Scientist: The target is a bacterial ferritin-like domain-containing protein, possibly just one domain of it: MVPSRNSSDKLIALLQLAYSGERAAAYAYRGHWQSVSDEHERDSIRGIEEDEWRHRQLVGEMLAGLGAEPNRRREVRATIIGRTLGLLCHVTGWLMPMYGAGKLESRNVKEYETAARLARDCGCVNLIDCLIEMAEVEWDHEKYFRSCVLSHRLGRRLSLWPQPPPRESIRSSYESESGGSLQDKSRNLCERATTGG

The starting binder is a nanobody, numbered sequentially rather than by an antibody scheme: QVQLAETGGGLVQPGGARTLSCAASESIVGPIEEGWYRQAPGKPRELVAEINKGGYTEYGDSLKGRFTISRDNAANTVNLQMNNLAPEDTALYYCNAFITSKHKFRDYWGQGTQVTVSS

Predicted complex (target, then binder):
């Protein structure tokens, strides 16, 4: 029994979850930025929606490269959940969508860090730098929403999720555990998607 | 491209006070979070103080009650008032701004200003 086969199955399962989760998040963020009136908040949250669609594209390419398909049942659920949350942003006020988004992003950071470790374990080295970059982007999203919640008087009374480690620790923690640099001069999937469109 | 410039560093006697100021090269519209960090020789960089877009502030645990961060929107500066300085406060102090620009989050750092508290 080869450990890389077990790690490949776990990686595929996590990427299928992430692929559908990105759809749900993207639809939710679309409703979210449409529901806020402040131009700078709309700009920031619209950018977050764009990042989620890009992450979904990248994860889909990773799944295809691994010979796997999205989970159809999760795709249906993600569409329903995402659109419902997007609509709810219009009636739940300003604070609750900001809080929910921040908590979600904190989880997403950990998910992409885990995916990177699984990719290492199964020898999928071409995915690792891209997965770490996605975790760093999700960290930026979490920081934004945490700051929004803390800017609100009632938000400061909420029990917040734990503060994340510094942004720099995402890459350095992985490099420390792996005993090497993440710089791979061969092919980087994130660079290809950015330039290729 | 935003550039941050720290001023106000220098030599200070123990028990003294000092105000650091961080100016941005262009007006930052809707900053998400701004702050001050410091790094003493041989130690990791640590949070000194941060202020978010709503004016909420947080401080490093080691700095209880002596430091105050504030934003001057008219001057477009973020200021750090340091009181009752001690030799252990000797460090390179960095300004930081986390902002959104063209749908992207940007993390800007100044080059740092040295504060040295004589022993």
């Amino acid at each position: 029994m080869v450990p890389s086969r077990n790690s490949s199955d776990k990686l595929i399962a996590l990427l299928q979850l992430a692929y559908s989760g990105e759809r749900a998040a993207a639809y939710a963020y679309r409703g979210h930025w449409q529901s806020v009136s402040d131009e700078h908040e709309r700009d920031s949250i619209r950018g977050i929606e764009e990042d989620e669609w890009r992450h979904r594209q990248l994860v889909g390419e990773m799944l295809a490269g691994l010979g796997a398909e999205p989970n159809r049942r999760r795709e249906v659920r993600a569409t329903i959940i995402g659109r419902t949350l997007g609509l709810l942003c219009h009636v739940t006020g300003w604070l609750m969508p900001m809080y929910g988004a921040g908590k979600l992003e904190s989880r997403n950071v950990k998910e992409y860090e885990t995916a990177a470790r699984l990719a290492r374990d199964c020898g999928c080295v071409n995915l690792i730098d891209c997965l770490i970059e996605m975790a760093e982007v999700e960290w930026d999203h979490e920081k934004y929403f945490r700051s929004c919640v803390l800017s609100h008087r009632l938000g400061r009374r909420l029990s917040l999720w734990p503060q994340p480690p510094p942004r720099e620790s995402i890459r350095s923690s992985y490099e420390s555990e792996s005993g090497g640099s993440l710089q791979d001069k061969s092919r980087n999937l994130c660079e290809r998607a950015t330039t290729g469109g | 491209q935003v550039q941050l410039a720290e001023t106000g560093g220098g030599l200070v006697q123990p028990g003294g006070a000092r105000t650091l100021s961080c100016a941005a090269s262009e007006s930052i519209v809707g900053p998400i979070e701004e702050g001050w960090y410091r790094q003493a020789p041989g130690k990791p960089r640590e949070l000194v103080a941060e202020i978010n877009k709503g004016g909420y502030t947080e401080y490093g645990d080691s700095l209880k009650g002596r430091f105050t961060i504030s934003r001057d929107n008219a001057a477009n500066t973020v200021n750090l008032q340091m009181n009752n300085l001690a030799p252990e406060d000797t460090a390179l102090y960095y300004c930081n701004a986390f902002i959104t620009s063209k749908h992207k989050f940007r993390d800007y750092w100044g080059q740092g200003t040295q504060v040295t508290v004589s022993s």

How does it sit?

Colleague: All the structures and binding changes here are computed, not measured. The nanobody lies against target helices. In CDR1, its Ile32 rests on target Tyr144 and its Glu33 pairs with Lys143. CDR2 reaches target Ser147, Leu150, Ser151 and Arg156. In CDR3, Phe98 covers target Asp140 and Lys143, while Phe105 lies among Ser44, Ile48, Asp140, His141 and Tyr144.

Scientist: What happens to binding in the G30R, N52L, H103G mutant?

Colleague: It likely goes up sharply, making this the running best. Binder Arg30 hydrogen-bonds to target His40, where glycine had no steady contact. Binder Leu52 trades a hydrogen bond to target Ser147 for nonpolar contact with Leu150. Gly103 gives up histidine's hydrogen bonding to target Asp43. The three arrive together, so none can take the credit.

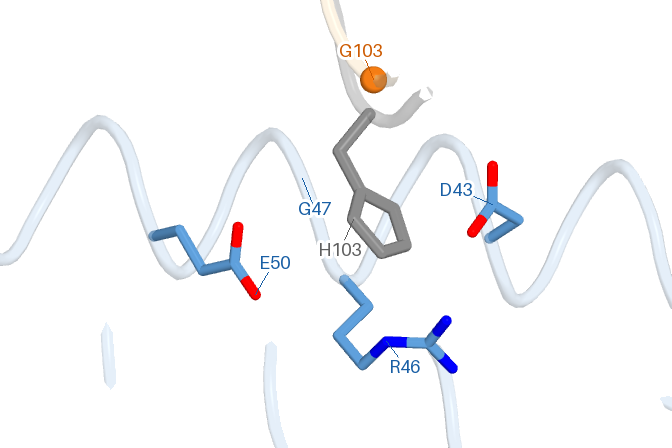
H103G near target Asp43, Arg46, Gly47 and Glu50, with the old side chain gray, the new one orange and target residues blue. Here and below, any dashes link polar atoms that lie close in one sampled model; only those that persist from model to model count as bonds in the text.

Scientist: Give me a verdict on G54V: tighter, looser or the same?

Colleague: About the same, by prediction. Valine gives this CDR2 position a contact with target Ser151, but binder Lys53 loses its salt bridge to target Glu41. The running best stands.

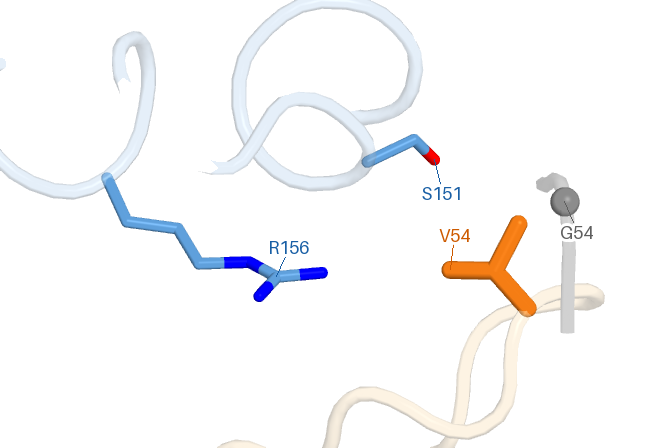
G54V beside target Ser151 and Arg156.

Scientist: How would binding shift if the binder took on Y56W?

Colleague: It would probably not shift, so tyrosine stays. Either ring lies against target Arg156, and the larger one finds no new partner.

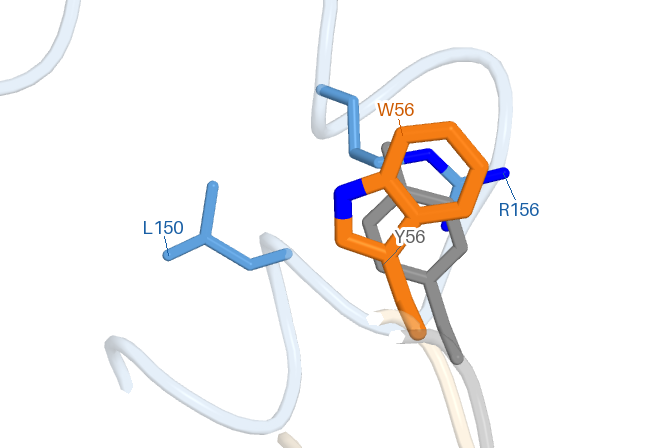
Y56W beside target Leu150 and Arg156.

Scientist: If we introduced I32D, should we expect improvement?

Colleague: No, expect a steep decline. Aspartate still touches target Tyr144, but it puts a charge where a hydrocarbon side chain met the ring. Stripping water from that charge is presumably costly. Isoleucine stays.

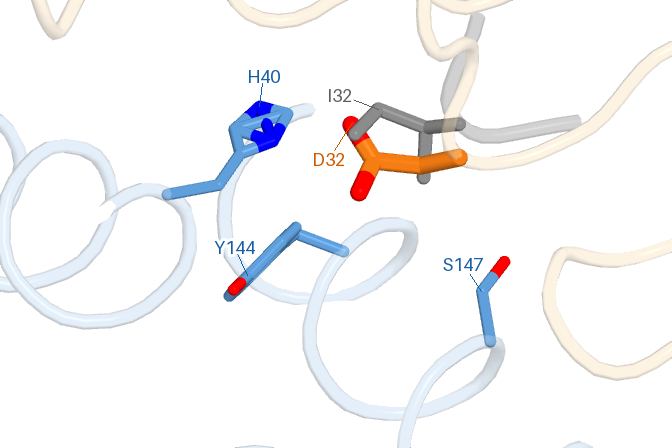
I32D with target His40, Tyr144 and Ser147.

Scientist: What does K53T do to binding?

Colleague: It likely stays put. Binder Lys53 has a salt bridge to target Glu41, touches Cys148 and Ser151, and hydrogen-bonds through its backbone to Ser147. Threonine holds none of these steadily, which suggests they add little overall. The running best is unchanged.

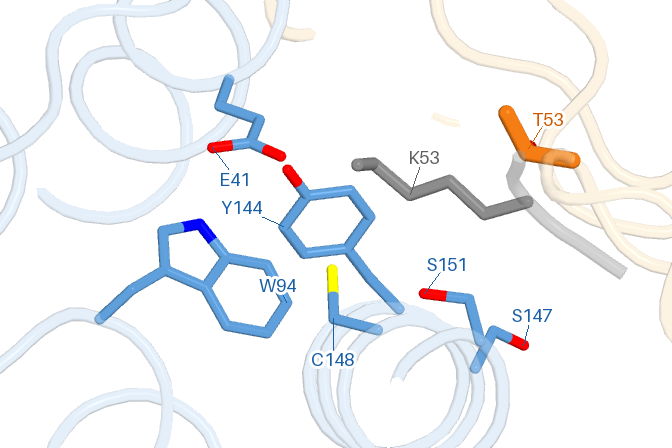
K53T among target Glu41, Trp94, Tyr144, Ser147, Cys148 and Ser151.

Scientist: And your verdict on K53Q?

Colleague: Again about the same in the prediction, and lysine stays. Glutamine only grazes target Ser147, Cys148 and Ser151, while binder Ile32 gains a backbone hydrogen bond to Ser147. Two replacements now suggest the Glu41 salt bridge is dispensable.

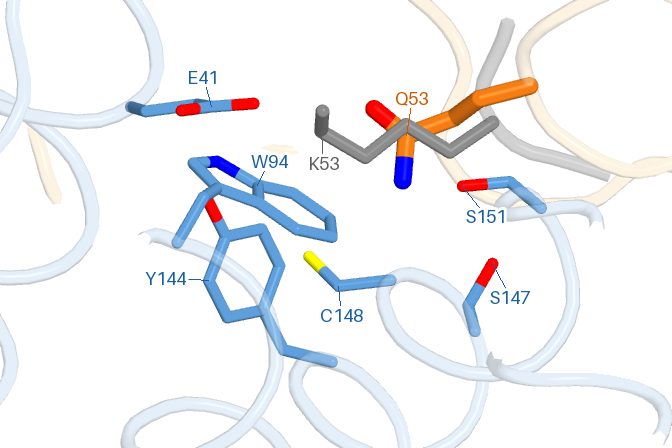
K53Q among target Glu41, Trp94, Tyr144, Ser147, Cys148 and Ser151.

Scientist: How would binding shift with I32N, Y56Q and G103E together?

Colleague: It would likely weaken, so we keep none. Binder Asn32 puts a polar group against target Tyr144, and Gln56 still touches target Arg156. Binder Glu103, replacing a glycine with little contact, pairs with target Arg46 but comes close to the like charge of Asp43. That repulsion or the loss of isoleucine could be responsible.

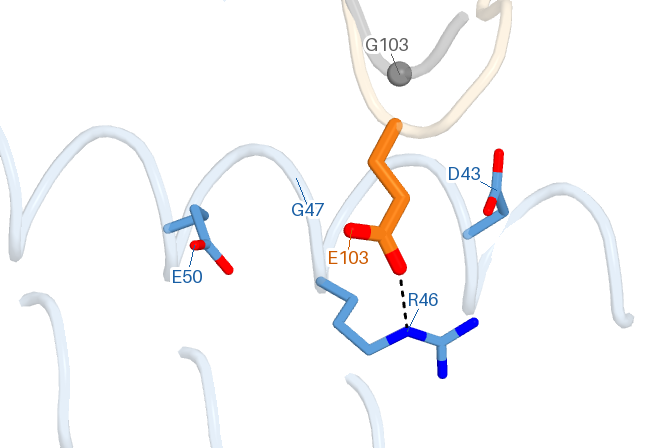
G103E near target Asp43, Arg46, Gly47 and Glu50.

Scientist: Should we expect improvement from E33Y, L52Y and F98Y?

Colleague: No, expect a large decline, and the running best holds. Binder Tyr33 touches target Lys143 without the former salt bridge or the hydrogen bond to Ser147. Tyr52 hydrogen-bonds to target Lys143, and Tyr98 to target Asp140, but Tyr98 leaves Tyr144. The whole binder shifts, perhaps to accommodate the added bulk.

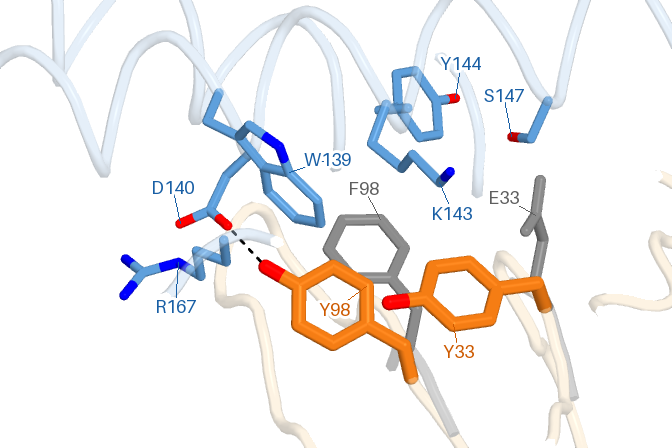
F98Y and E33Y with target Trp139, Asp140, Lys143, Tyr144, Ser147 and Arg167.

Scientist: What happens to binding in the F98R mutant?

Colleague: It likely falls a long way. Binder Phe98 spreads across target Asp140, Lys143 and Tyr144. Arginine gains a salt bridge to Asp140 but loses that packing and approaches the positive target Arg167. The site seems to value a nonpolar face over a charge pair, so phenylalanine stays.

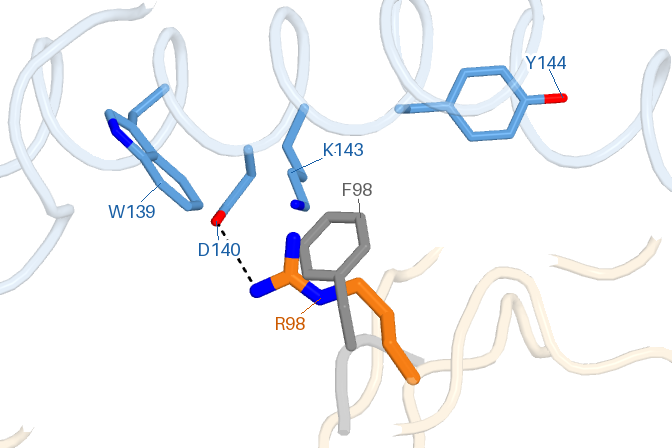
F98R with target Trp139, Asp140, Lys143 and Tyr144.

Scientist: Tighter, looser or the same with E33N?

Colleague: Predicted tighter, and it becomes the running best. Binder Asn33 keeps the hydrogen bond to target Ser147 and rests against Lys143, giving up the salt bridge. The contacts alone don't explain the gain, though a neutral amide may be easier to bury here.

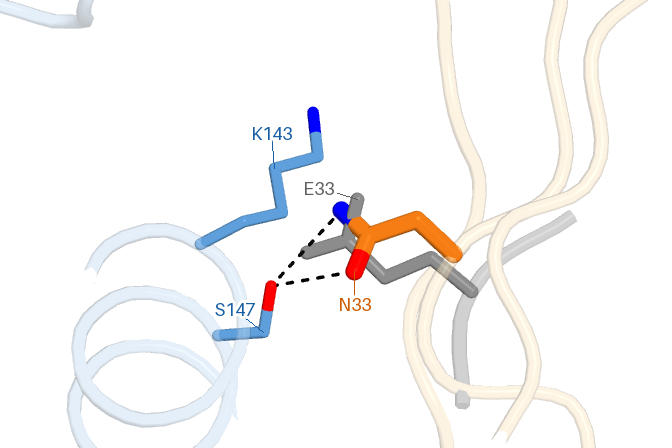
E33N beside target Lys143 and Ser147.

Scientist: How would R106G shift things?

Colleague: Binding would likely weaken, so arginine stays. Neither residue at this CDR3 position contacts the target steadily, so the interface offers no explanation. Glycine might make the loop too flexible.

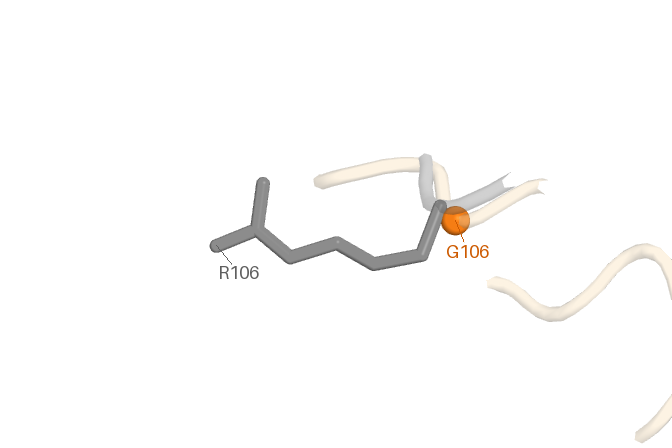
R106G, with no target residue close enough to draw.

Scientist: If we introduced Y56E, should the binder improve?

Colleague: Yes, improvement is expected, and this is the new running best. Tyrosine lay against target Leu150 and Arg156. Glutamate forms a salt bridge with Arg156 and touches Ser151, which binder Leu52 now meets too. Since tryptophan changed little, matching the arginine's charge seems more useful than enlarging the ring.

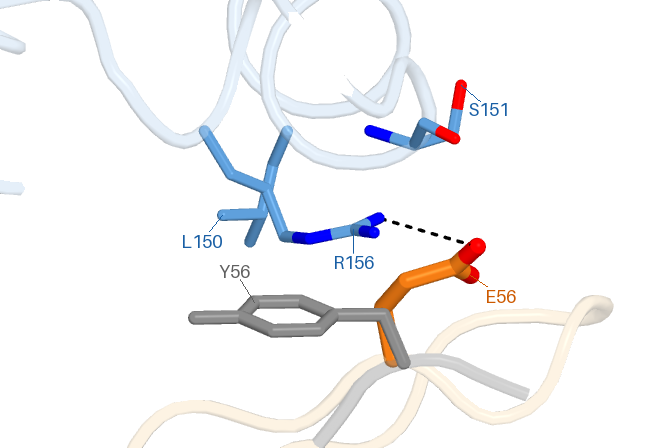
Y56E with target Leu150, Ser151 and Arg156.

Scientist: What happens with K102R, G103N and F105Y?

Colleague: Binding likely drops sharply, and none is kept. Binder position 102 has no steady contact either way, and 103 remains marginal. Phe105 sat against target Ser44, Ile48, Asp140 and Tyr144, which Tyr105 only brushes. The binder shifts, and its Thr100 loses the hydrogen bond to target Ser44. The added hydroxyl may not fit, though it isn't tested alone.

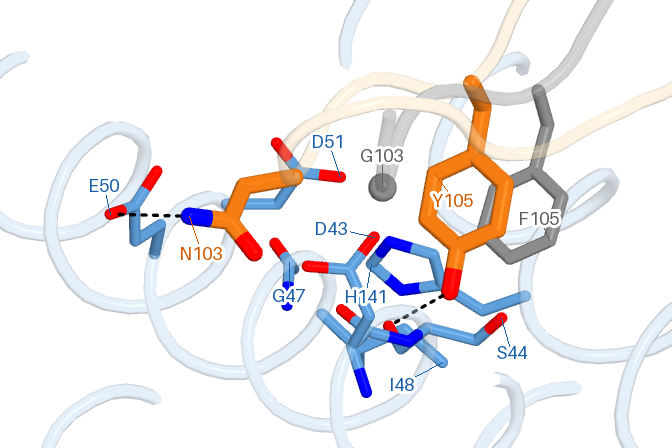
F105Y and G103N with target Asp43, Ser44, Gly47, Ile48, Glu50, Asp51 and His141.

Scientist: Your verdict on F98L, G103Y and D107Q?

Colleague: Much looser, by prediction, so the running best stands. Binder Leu98 keeps target Asp140 and Lys143 but loses the aromatic Trp139 and Tyr144. Binder Gln107 also leaves Trp139, while staying on Arg167 and hydrogen-bonding to Asp140. Tyr103 adds contact with target Asp43 and Arg46. The new contacts apparently don't make up for those lost.

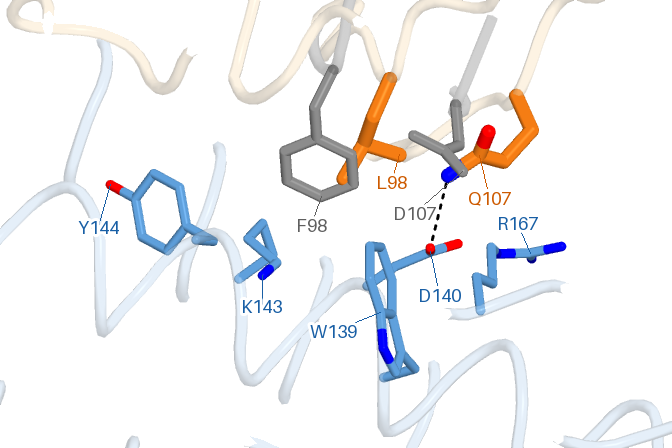
F98L and D107Q with target Trp139, Asp140, Lys143, Tyr144 and Arg167.

Scientist: How would binding shift with I32A, L52Q and E56D?

Colleague: It would likely weaken greatly, and we keep none. Binder Ala32 no longer reaches target Tyr144. Gln52 retains target Leu150 but loses Ser147 and Ser151. Asp56 has glutamate's charge yet loses the salt bridge to target Arg156, probably because it is shorter. Any of these could contribute.

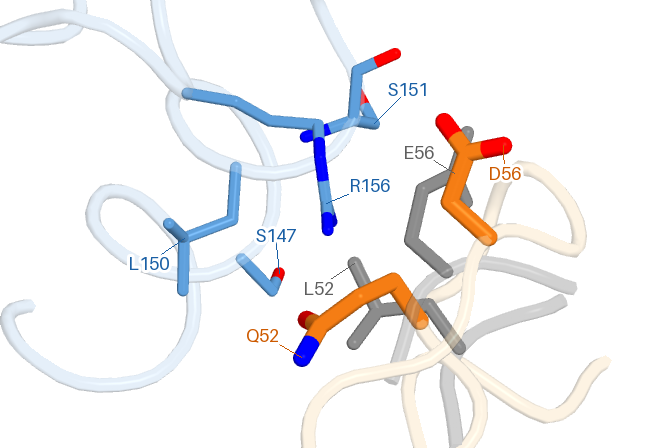
E56D and L52Q with target Ser147, Leu150, Ser151 and Arg156.

Scientist: Should we expect improvement from R30Y?

Colleague: No, expect no meaningful change, and arginine stays. Both side chains lie against target His40, and tyrosine also hydrogen-bonds to it. A positive charge seems unnecessary here.

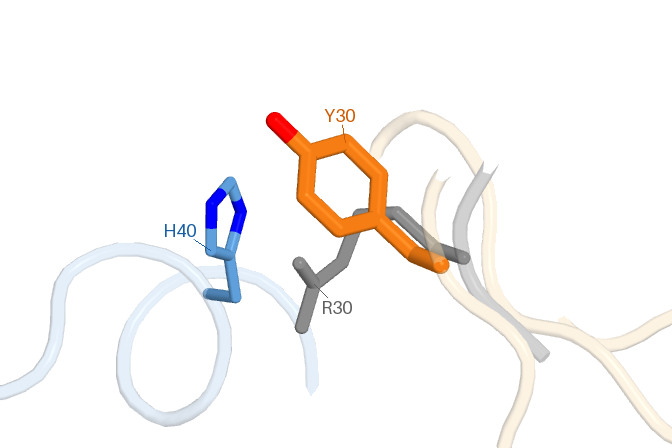
R30Y beside target His40.

Scientist: What happens in the N33Y, E58D, F98Q mutant?

Colleague: Binding likely goes far down, and the running best stays. The mutant can't be placed reliably, so its contacts are unknown. The mutations alter the binder's partners for target Ser147 at 33, Arg146 at 58, and the Trp139 and Tyr144 patch at 98. I can't apportion the loss.

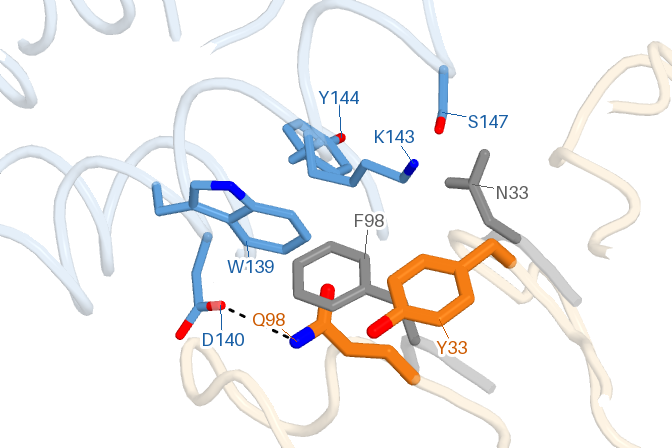
F98Q and N33Y with target Trp139, Asp140, Lys143, Tyr144 and Ser147.

Scientist: Tighter, looser or the same with N33R, G103Y and D107H?

Colleague: Predicted far looser, so none carries forward. Its placement is also too uncertain to read contacts from. Binder Arg33 could repel target Lys143, Tyr103 adds bulk near target Asp43, and His107 removes a negative charge beside target Arg167. Those are only possibilities.

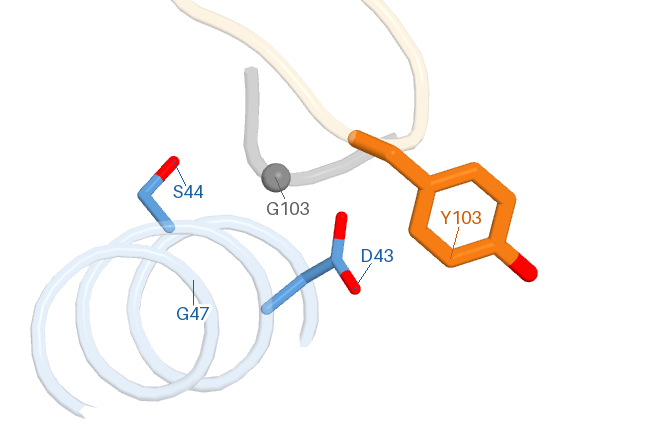
G103Y laid onto the earlier design's pose, with target Asp43, Ser44 and Gly47.

Scientist: Which design is best overall?

Colleague: The one carrying G30R, E33N, N52L, Y56E and H103G. It is predicted to bind far better than the start, with a confidently modelled interface: QVQLAETGGGLVQPGGARTLSCAASESIVRPINEGWYRQAPGKPRELVAEILKGGETEYGDSLKGRFTISRDNAANTVNLQMNNLAPEDTALYYCNAFITSKGKFRDYWGQGTQVTVSS

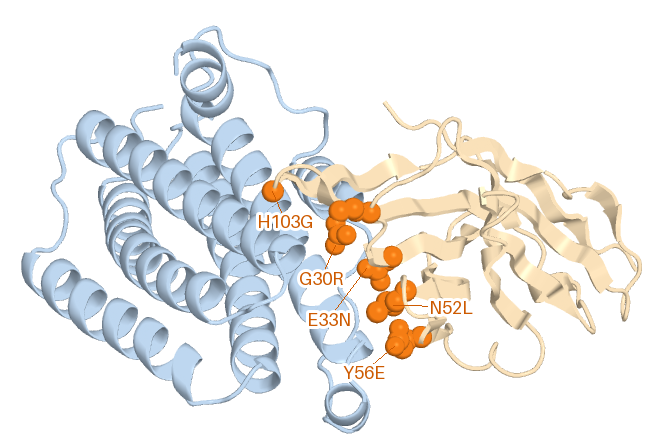
The whole final complex, target pale blue and binder pale orange, with side chains that differ from the start as orange spheres.

Scientist: So what does this target want from a binder?

Colleague: The predictions favor nonpolar side chains around target Tyr144: binder Ile32 and Phe98, each supported by a single mutation, and probably Phe105, which also meets target Ile48. They favor a small neutral hydrogen-bonding residue, Asn33, beside target Lys143 and Ser147, and Glu56, long enough to pair with target Arg156. Leu52 against target Leu150 and glycine at 103 belong to the best design, but their separate worth is unknown.

Around that core, binder Glu50, Glu58, Lys104 and Arg45 pair with target Lys143, Arg146, Asp51 and Glu168 respectively, though none is tested alone. Binder positions 30, 53 and 54 tolerate the replacements tried.

The predictions argue against aspartate at 32, arginine at 98 and glycine at 106 and, less certainly, against bulky residues at 33 or a hydroxyl at 105. Above all, they favor preserving the nonpolar packing over trading it for a salt bridge.